Scientist: What is the target, and where does the binder sit?

Colleague: It is a terpene synthase N-terminal domain-containing protein from cotton, Gossypium. A 90-residue minibinder lies against a central loop, the C-terminal end and part of the N-terminal region.

Scientist: Here is the target sequence: MPVFSSRAMFRNYDKHRKQKSDPKGKLSDVFRSYADSNGELNKEKLKDAFLHLDAAMPYRQAEEALRVVGKSYYINIKDETDLNTLVDYAYNKGYGYSI

And the starting binder: SYKKILKNFRKFPKKIQKRIILEIAREVARRFLIERAKELGFKSEEEFDRAVEKLARKALPEVLKFLEKNPDSSKLVNLIREVVADILDN

Predicted starting complex, target first:
């Protein structure tokens, strides 16, 4: 029997994660709150959102978010696929939980 | 909590600063690699720990480079997180 297994590591991490209520929903709310009246998050508004999330390099995160979503100028939060991709990006960078 | 350590971070000797960064980077790297453990197929805890150490040690010089240009350490944990994620994604 393996003394050190990836399943045990998964169980410990999964237990810790389940103590968080709705981290992706909270991230979605942050991005929605920075969008303009047309639902658009340009680079500057994305930077402000990442700064609100306490990013150390908020302009870099804004640039990378645009690239990941596949946009040059803005992300429209009314496009649920694009918003979900943005939220997934932020979540996977750790902006949805403390370490 | 890292809060008190981060408040006084710039007062520590460089050797201690590097040790603090590396400890945080190991914790960050561990969390990211657990998320990907299924895809990466680690065969033992030893292999996983080596991957954590390798990733954390790659992050250390990049974090130090950023701090040379911007000595504000109030966001050190997020800086390390952002650097580690960049390394892992590239």
């Amino acid at each position: 029997m393996p003394v050190f297994s990836s399943r045990a590591m998964f169980r410990n991490y999964d237990k810790h994660r389940k103590q968080k209520s709705d981290p992706k929903g909270k991230l979605s709310d942050v991005f929605r709150s920075y969008a303009d009246s047309n639902g658009e998050l340009n680079k500057e508004k994305l930077k402000d959102a990442f700064l609100h999330l306490d990013a150390a390099m908020p302009y870099r995160q804004a640039e990378e978010a645009l690239r990941v979503v596949g946009k040059s100028y803005y992300i429209n939060i009314k496009d649920e696929t694009d918003l979900n991709t943005l939220v997934d990006y932020a979540y996977n960078k750790g902006y949805g939980y403390s370490i | 909590s890292y809060k008190k350590i981060l408040k006084n971070f710039r007062k520590f000797p460089k050797k201690i600063q590097k040790r603090i960064i590396l400890e945080i980077a190991r914790e960050v790297a561990r969390r990211f690699l657990i998320e990907r453990a299924k895809e990466l197929g680690f065969k033992s805890e030893e292999e996983f720990d080596r991957a954590v150490e390798k990733l954390a040690r790659k992050a250390l010089p990049e974090v130090l480079k950023f701090l040379e240009k911007n000595p504000d350490s109030s966001k050190l944990v997020n800086l390390i997180r952002e650097v580690v994620a960049d390394i892992l994604d590239n």

Colleague: All structures and binding effects here are computed, not measured. Each variant is compared with the parent sequence, meaning the best binder so far.

Scientist: Take R31L/K75Y/R81F. Binder Arg31 touches target Tyr13 and His16, Lys75 forms a salt bridge with target Asp54, and Arg81 rests on target Gly94. What happens?

Colleague: It is predicted to be strongly deleterious, with no reliable docking. Removing three positive charges, including the salt bridge partner, may be responsible.

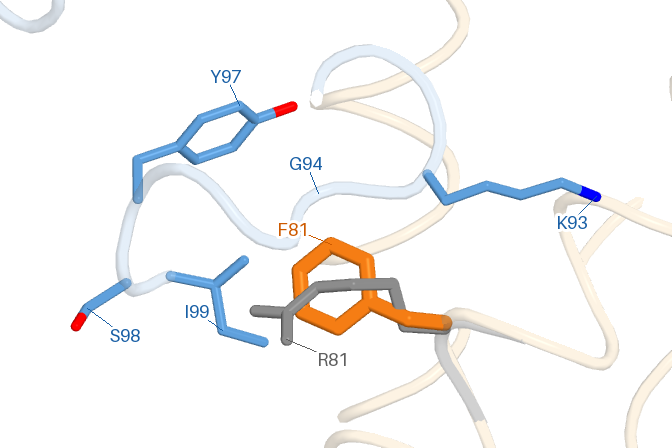
R81F overlaid on the parent pose, with the old side chain gray, the new one orange, and target residues including Gly94 and Tyr97 blue. Each close-up shows one of several predicted models, with close polar atoms joined by dashes; the text follows the consensus of the predictions, so the two can differ.

Scientist: And N78D/R81N? Binder Asn78 hydrogen-bonds to the backbone of target Asp54, while Arg81 meets target Gly94.

Colleague: By the model, this is far less likely to bind, and its placement is uncertain. Aspartate lacks asparagine's donor group and could repel target Asp54.

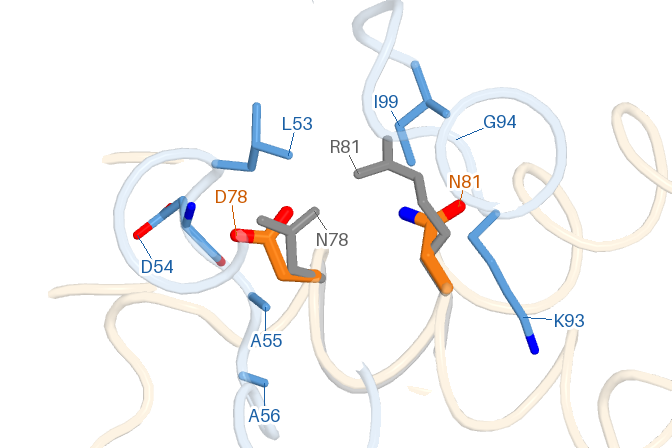
N78D/R81N overlaid on the parent pose, near target Asp54 and Gly94.

Scientist: In E27I/E45L, the original Glu27 lies against target Ile99, and Glu45 grazes target Phe4.

Colleague: That is predicted to be neutral, so the parent sequence stays. Ile27 keeps the same partner, and Leu45 only brushes target Phe4, Ser5 and Ser6. Neither charge seems essential.

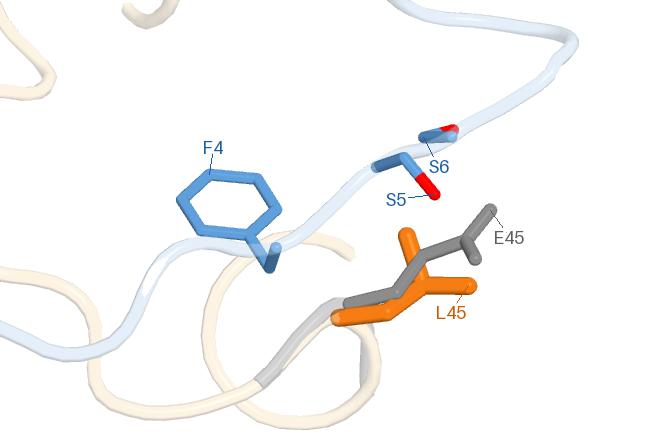
E45L near target Phe4, Ser5 and Ser6, with the old binder overlaid on the new pose.

Scientist: What about E27M/F32W/L79P? Glu27 touches target Ile99, Phe32 target Lys93, and Leu79 target Ala56 and Met57.

Colleague: The modelled interaction gets much weaker, and no dependable arrangement emerges. Proline probably disrupts the binder's fourth helix, although the other mutations may contribute.

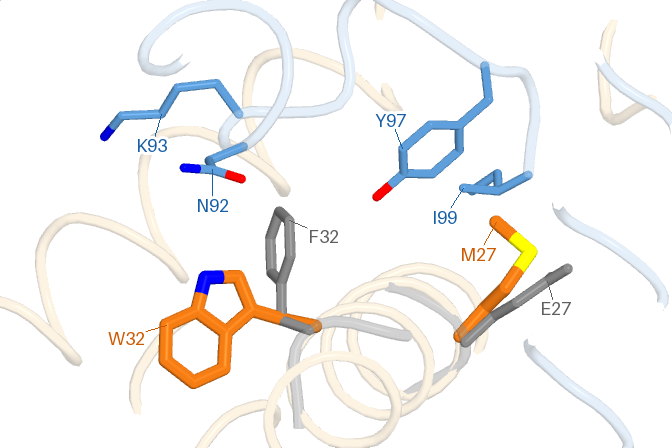
E27M/F32W overlaid on the parent pose, near target Lys93 and Ile99.

Scientist: R31K/R81K replaces the arginine contacting target Tyr13 and His16, and the one on target Gly94.

Colleague: This variant is predicted to bind more tightly and becomes the parent sequence. Lys31 now lies against target Tyr97 and Ile99, while Lys81 hydrogen-bonds to the backbone of target Gly94 and Tyr97. Lysine's compact charged tip may suit the carbonyls of this tail, but neither mutation is tested alone.

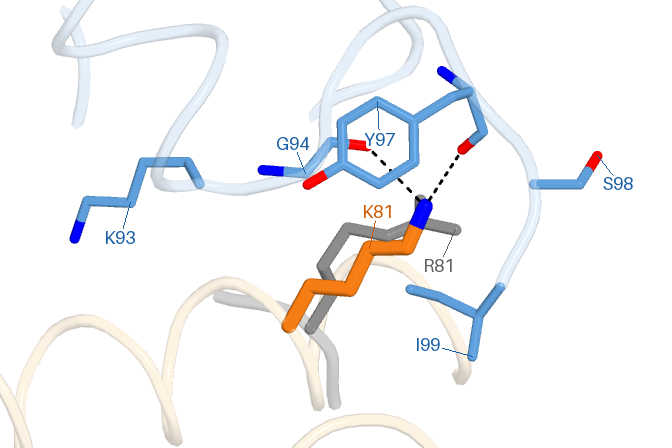
R81K beside target Gly94, Tyr97 and Ile99.

Scientist: How does S44M/K75M fare? Ser44 skims target Val3 and Phe4. Lys75 pairs with target Asp54 and hydrogen-bonds to the backbone of target Ala55.

Colleague: It is far inferior by the score. Met44 has no lasting contact. Met75 still touches target Asp54 and Ala56 but loses both polar bonds, which probably outweighs new contacts with target Tyr91 and Asn92 elsewhere.

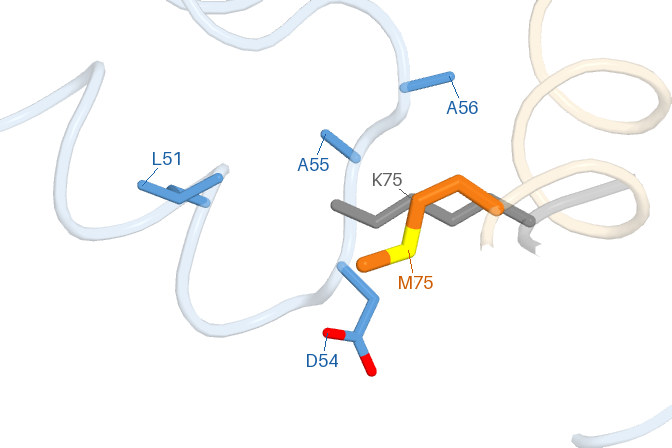
K75M beside target Asp54, Ala55 and Ala56.

Scientist: Consider F48L/N78S/E82D. Phe48 touches target Phe4, and Asn78 bonds to target Asp54. Glu82 hydrogen-bonds to target Tyr95 and the backbone of target Ala56 and Met57.

Colleague: Predicted binding is much weaker, with no trustworthy pose. Aspartate is one carbon shorter than glutamate and may not reach those partners. Serine also shortens a hydrogen-bonding side chain.

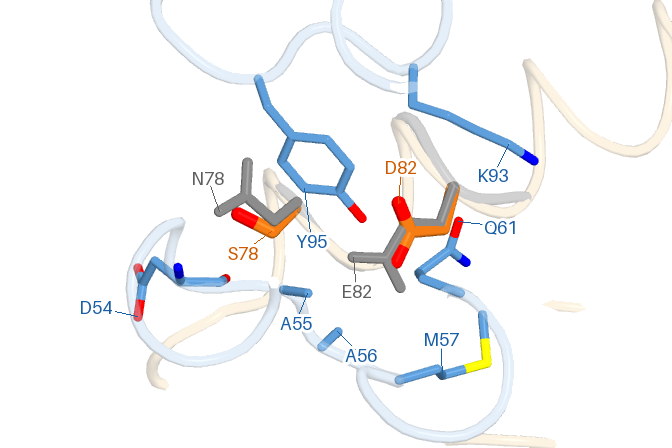
N78S/E82D overlaid on the parent pose, near target Asp54, Met57 and Tyr95.

Scientist: And F32L/S44I/F48W? Phe32 now rests on target Gly94, while Phe48 and, faintly, Ser44 touch target Phe4.

Colleague: The modelled interaction is about unchanged, so these are not kept. Leu32 meets target Tyr97, while Ile44 and Trp48 find no stable partner. Gains elsewhere, including hydrogen bonds to target Tyr91 and Asn92, may offset the losses.

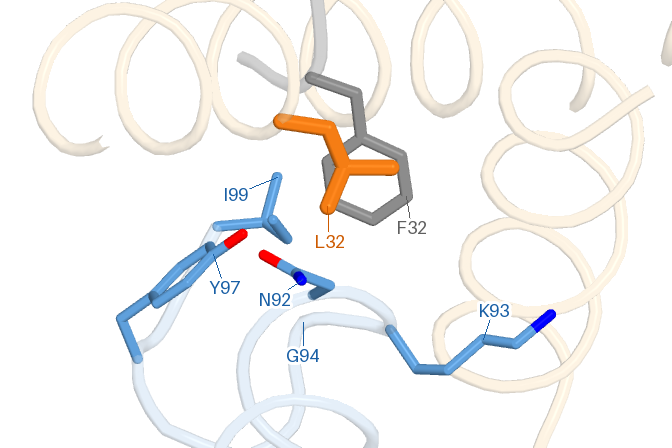
F32L near target Gly94 and Tyr97.

Scientist: F32V/K75G/E82D changes the residues contacting target Gly94, target Asp54, and target Ala56, Met57 and Tyr95, respectively.

Colleague: The model finds binding far less likely and cannot place the binder reliably. Glycine removes the salt bridge and may loosen the helix, perhaps compounding aspartate's shorter reach.

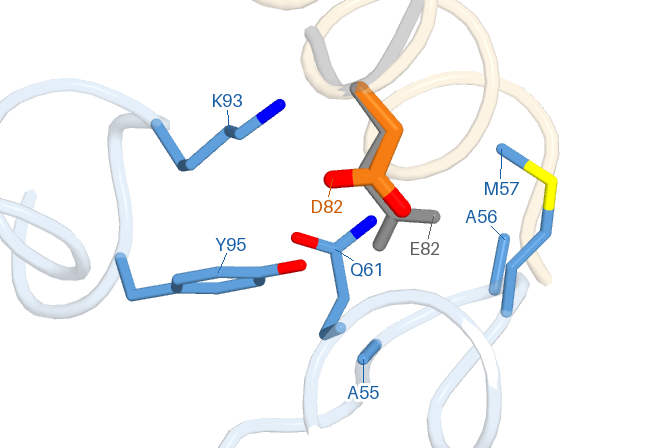
E82D overlaid on the parent pose, near target Ala56, Met57 and Tyr95.

Scientist: What of S44F/K81L? Ser44 is at the fringe, by target Phe4, and Lys81 bonds to the backbone of the target's tail.

Colleague: This is predicted to be highly deleterious. The binder shifts, putting Leu81 on target Tyr13, while Phe44 stays unengaged and binder Val28 and Lys31 leave the tail. Leucine cannot make lysine's hydrogen bonds, which plausibly held the tail in place.

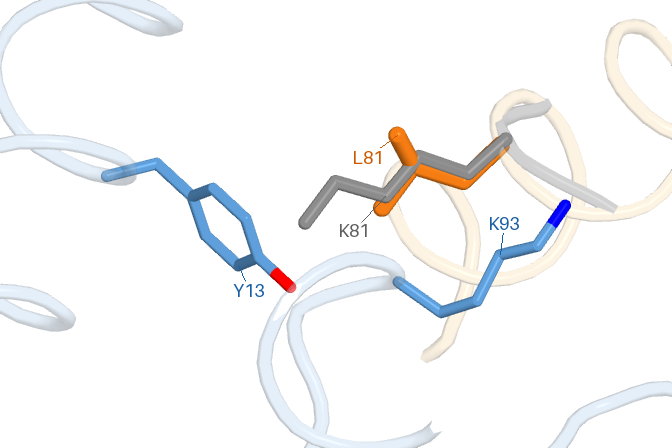
K81L near target Tyr13 and Lys93, with the old binder overlaid on the new pose.

Scientist: Then F32H/E45M, where Phe32 contacts target Gly94 and Glu45 contacts target Phe4?

Colleague: It is superior by the score and becomes the parent sequence. His32 only grazes target Asn92, Lys93 and Tyr97, and Met45 has no persistent contact. Binder Tyr2 and Val77 replace Val28 and Lys81 against target Ile99. These contacts don't clearly explain the gain.

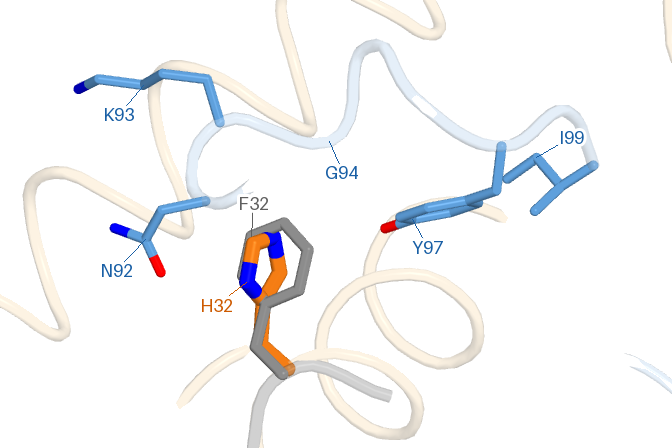
F32H near target Asn92, Lys93 and Tyr97.

Scientist: Take E27Q/K75E/E82D. Glu27 touches target Ile99, Lys75 pairs with target Asp54, and Glu82 bonds to the target's central loop.

Colleague: It is expected to bind far more weakly, and no clear pose results. Glu75 would face a like charge, and Asp82 may again fall short.

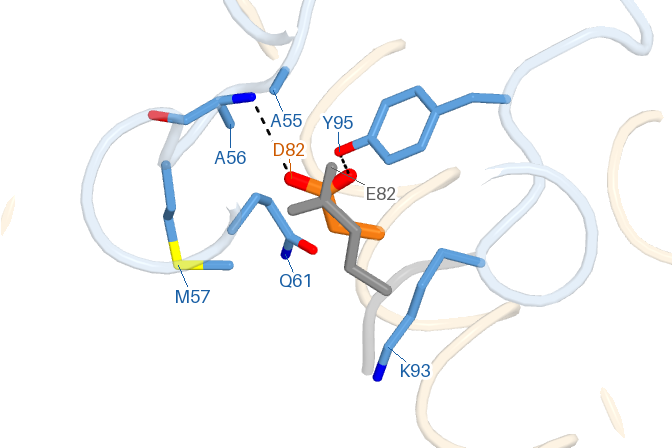
E82D beside target Ala56, Gln61 and Tyr95.

Scientist: How about V28R/L79I? Val28 lightly touches target Tyr97 and Ile99, and Leu79 covers target Ala56 and Met57.

Colleague: By the score it is much inferior, with uncertain docking. Arginine may crowd the target's tail, or isoleucine's branch near the backbone may fit poorly. The two effects can't be separated.

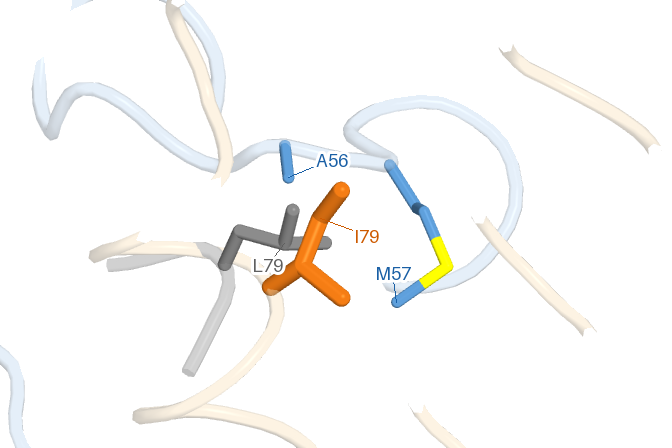
L79I beside target Ala56 and Met57.

Scientist: In S74K/E82D, Ser74 has no regular partner, while Glu82 bonds to target Ala56, Met57 and Tyr95.

Colleague: Binding becomes far less likely by the model, which settles on no pose. Since Ser74 makes no steady contact, this points most directly to glutamate's length, though the added lysine could also hurt.

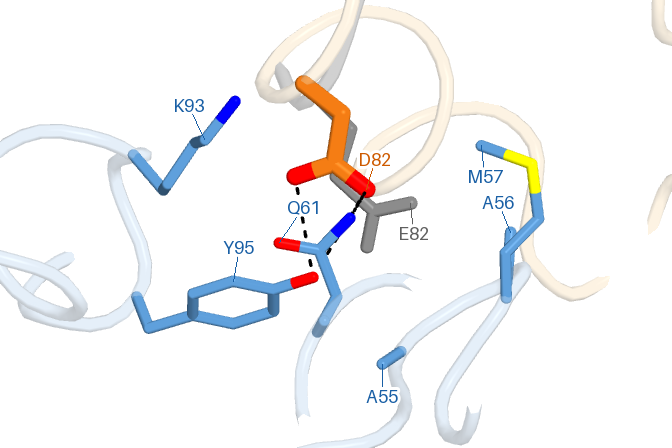
E82D near target Ala55, Met57 and Tyr95.

Scientist: And S1G/E35M/L79F? Ser1 is unengaged, Glu35 brushes target Tyr91, and Leu79 sits on target Ala56 and Met57.

Colleague: The combination is predicted to be beneficial and is carried forward. Met35 lies against target Tyr91 and Tyr97, Phe79 keeps leucine's partners, and binder Arg36 gains a hydrogen bond to the backbone of target Asn92. Flexible, nonpolar methionine suits aromatic rings, which may help outweigh losses such as binder Asp86's salt bridge to target Arg60.

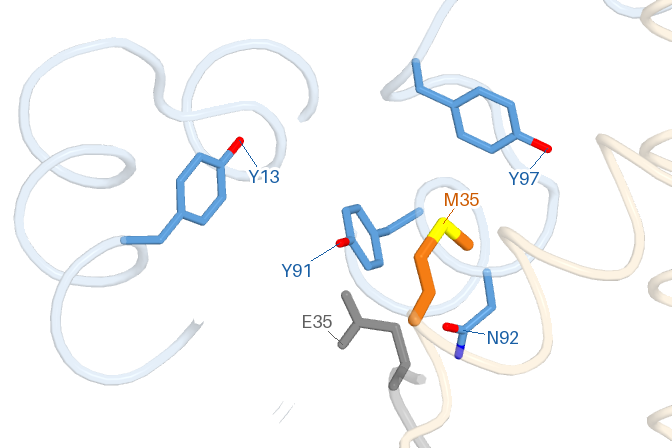
E35M near target Tyr91 and Tyr97.

Scientist: K81I/E82F changes the lysine bonded to target Gly94 and Tyr97, and the glutamate bonded to target Ala56, Met57 and Tyr95.

Colleague: The modelled interaction weakens sharply, leaving no credible placement. Neither new side chain can hydrogen-bond, so both target loops probably lose an anchor.

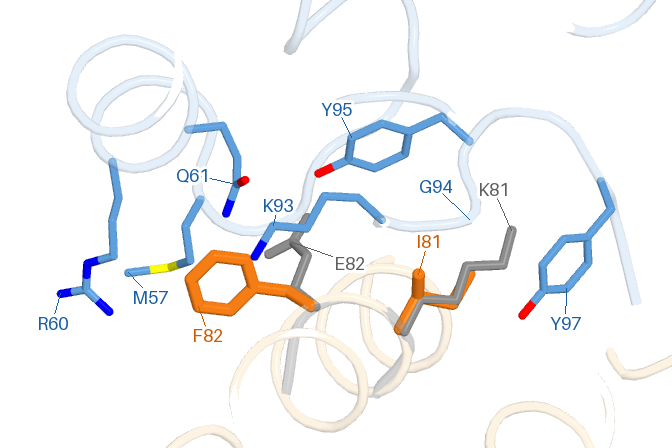
K81I/E82F overlaid on the parent pose, near target Met57, Gly94 and Tyr95.

Scientist: What does K43R/A85Q/D89N do? Lys43 skims target Phe4, and Ala85 rests on target Lys93, which Asp89 just reaches.

Colleague: It is predicted to be strongly deleterious. Gln85 touches target Asn92 and Lys93, while Arg43 and Asn89 hold no contact. Binder Met35 loses target Tyr97, and Arg36 loses its backbone bond. The larger glutamine may push that stretch aside.

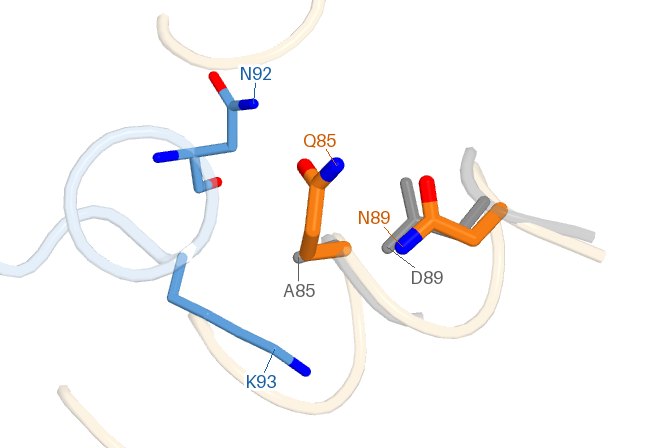
A85Q/D89N beside target Asn92 and Lys93.

Scientist: And H32R/I34Q/E39S? All three make glancing contacts, His32 around target Asn92, Ile34 with target Phe10, and Glu39 with target Arg7.

Colleague: This variant is predicted to bind much more weakly. Arg32 hydrogen-bonds to target Asn92, but binder Arg36 loses its own bond there, and Lys31 leaves target Ile99. Gln34 and Ser39 engage nothing consistently. The new bonds may come at their neighbours' expense.

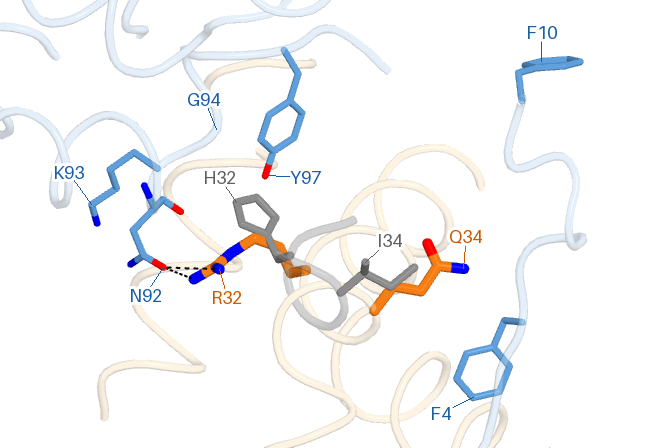
H32R/I34Q near target Phe10, Asn92 and Tyr97.

Scientist: Which design is best overall?

Colleague: The one carrying S1G/R31K/F32H/E35M/E45M/L79F/R81K. It is predicted to bind far more tightly than the start, with a confidently modelled interface.

Its sequence is: GYKKILKNFRKFPKKIQKRIILEIAREVARKHLIMRAKELGFKSMEEFDRAVEKLARKALPEVLKFLEKNPDSSKLVNFIKEVVADILDN

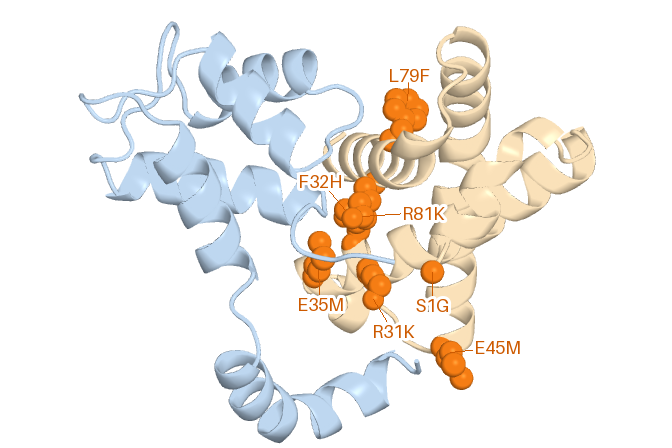
The whole final complex, with the target pale blue, the binder pale orange, and side chains that differ from the start as orange spheres.

Scientist: So what does this target want from a binder?

Colleague: The predictions favor precise polar contacts from the binder's fourth helix to two target loops. Glu82 reaches the backbone of target Ala56 and Met57, along with target Tyr95. Lys75 and Asn78 hold target Asp54, and Lys81 bonds to the backbone of target Gly94 and Tyr97.

Around these, they favor leucine or phenylalanine at binder position 79 over target Ala56 and Met57, and a small Ala85 and acidic Asp86 by target Lys93. From the second helix, Lys31 and Met35 cover target Tyr91, Tyr97 and Ile99, while Arg36 bonds to target Asn92. Binder positions 27 and 45 appear more tolerant.

They disfavor shortening binder Glu82, removing the positive charge at 75 or 81, putting proline or glycine in the fourth helix, and crowding the target's tail. Since every variant combines mutations, each single-position preference remains an inference.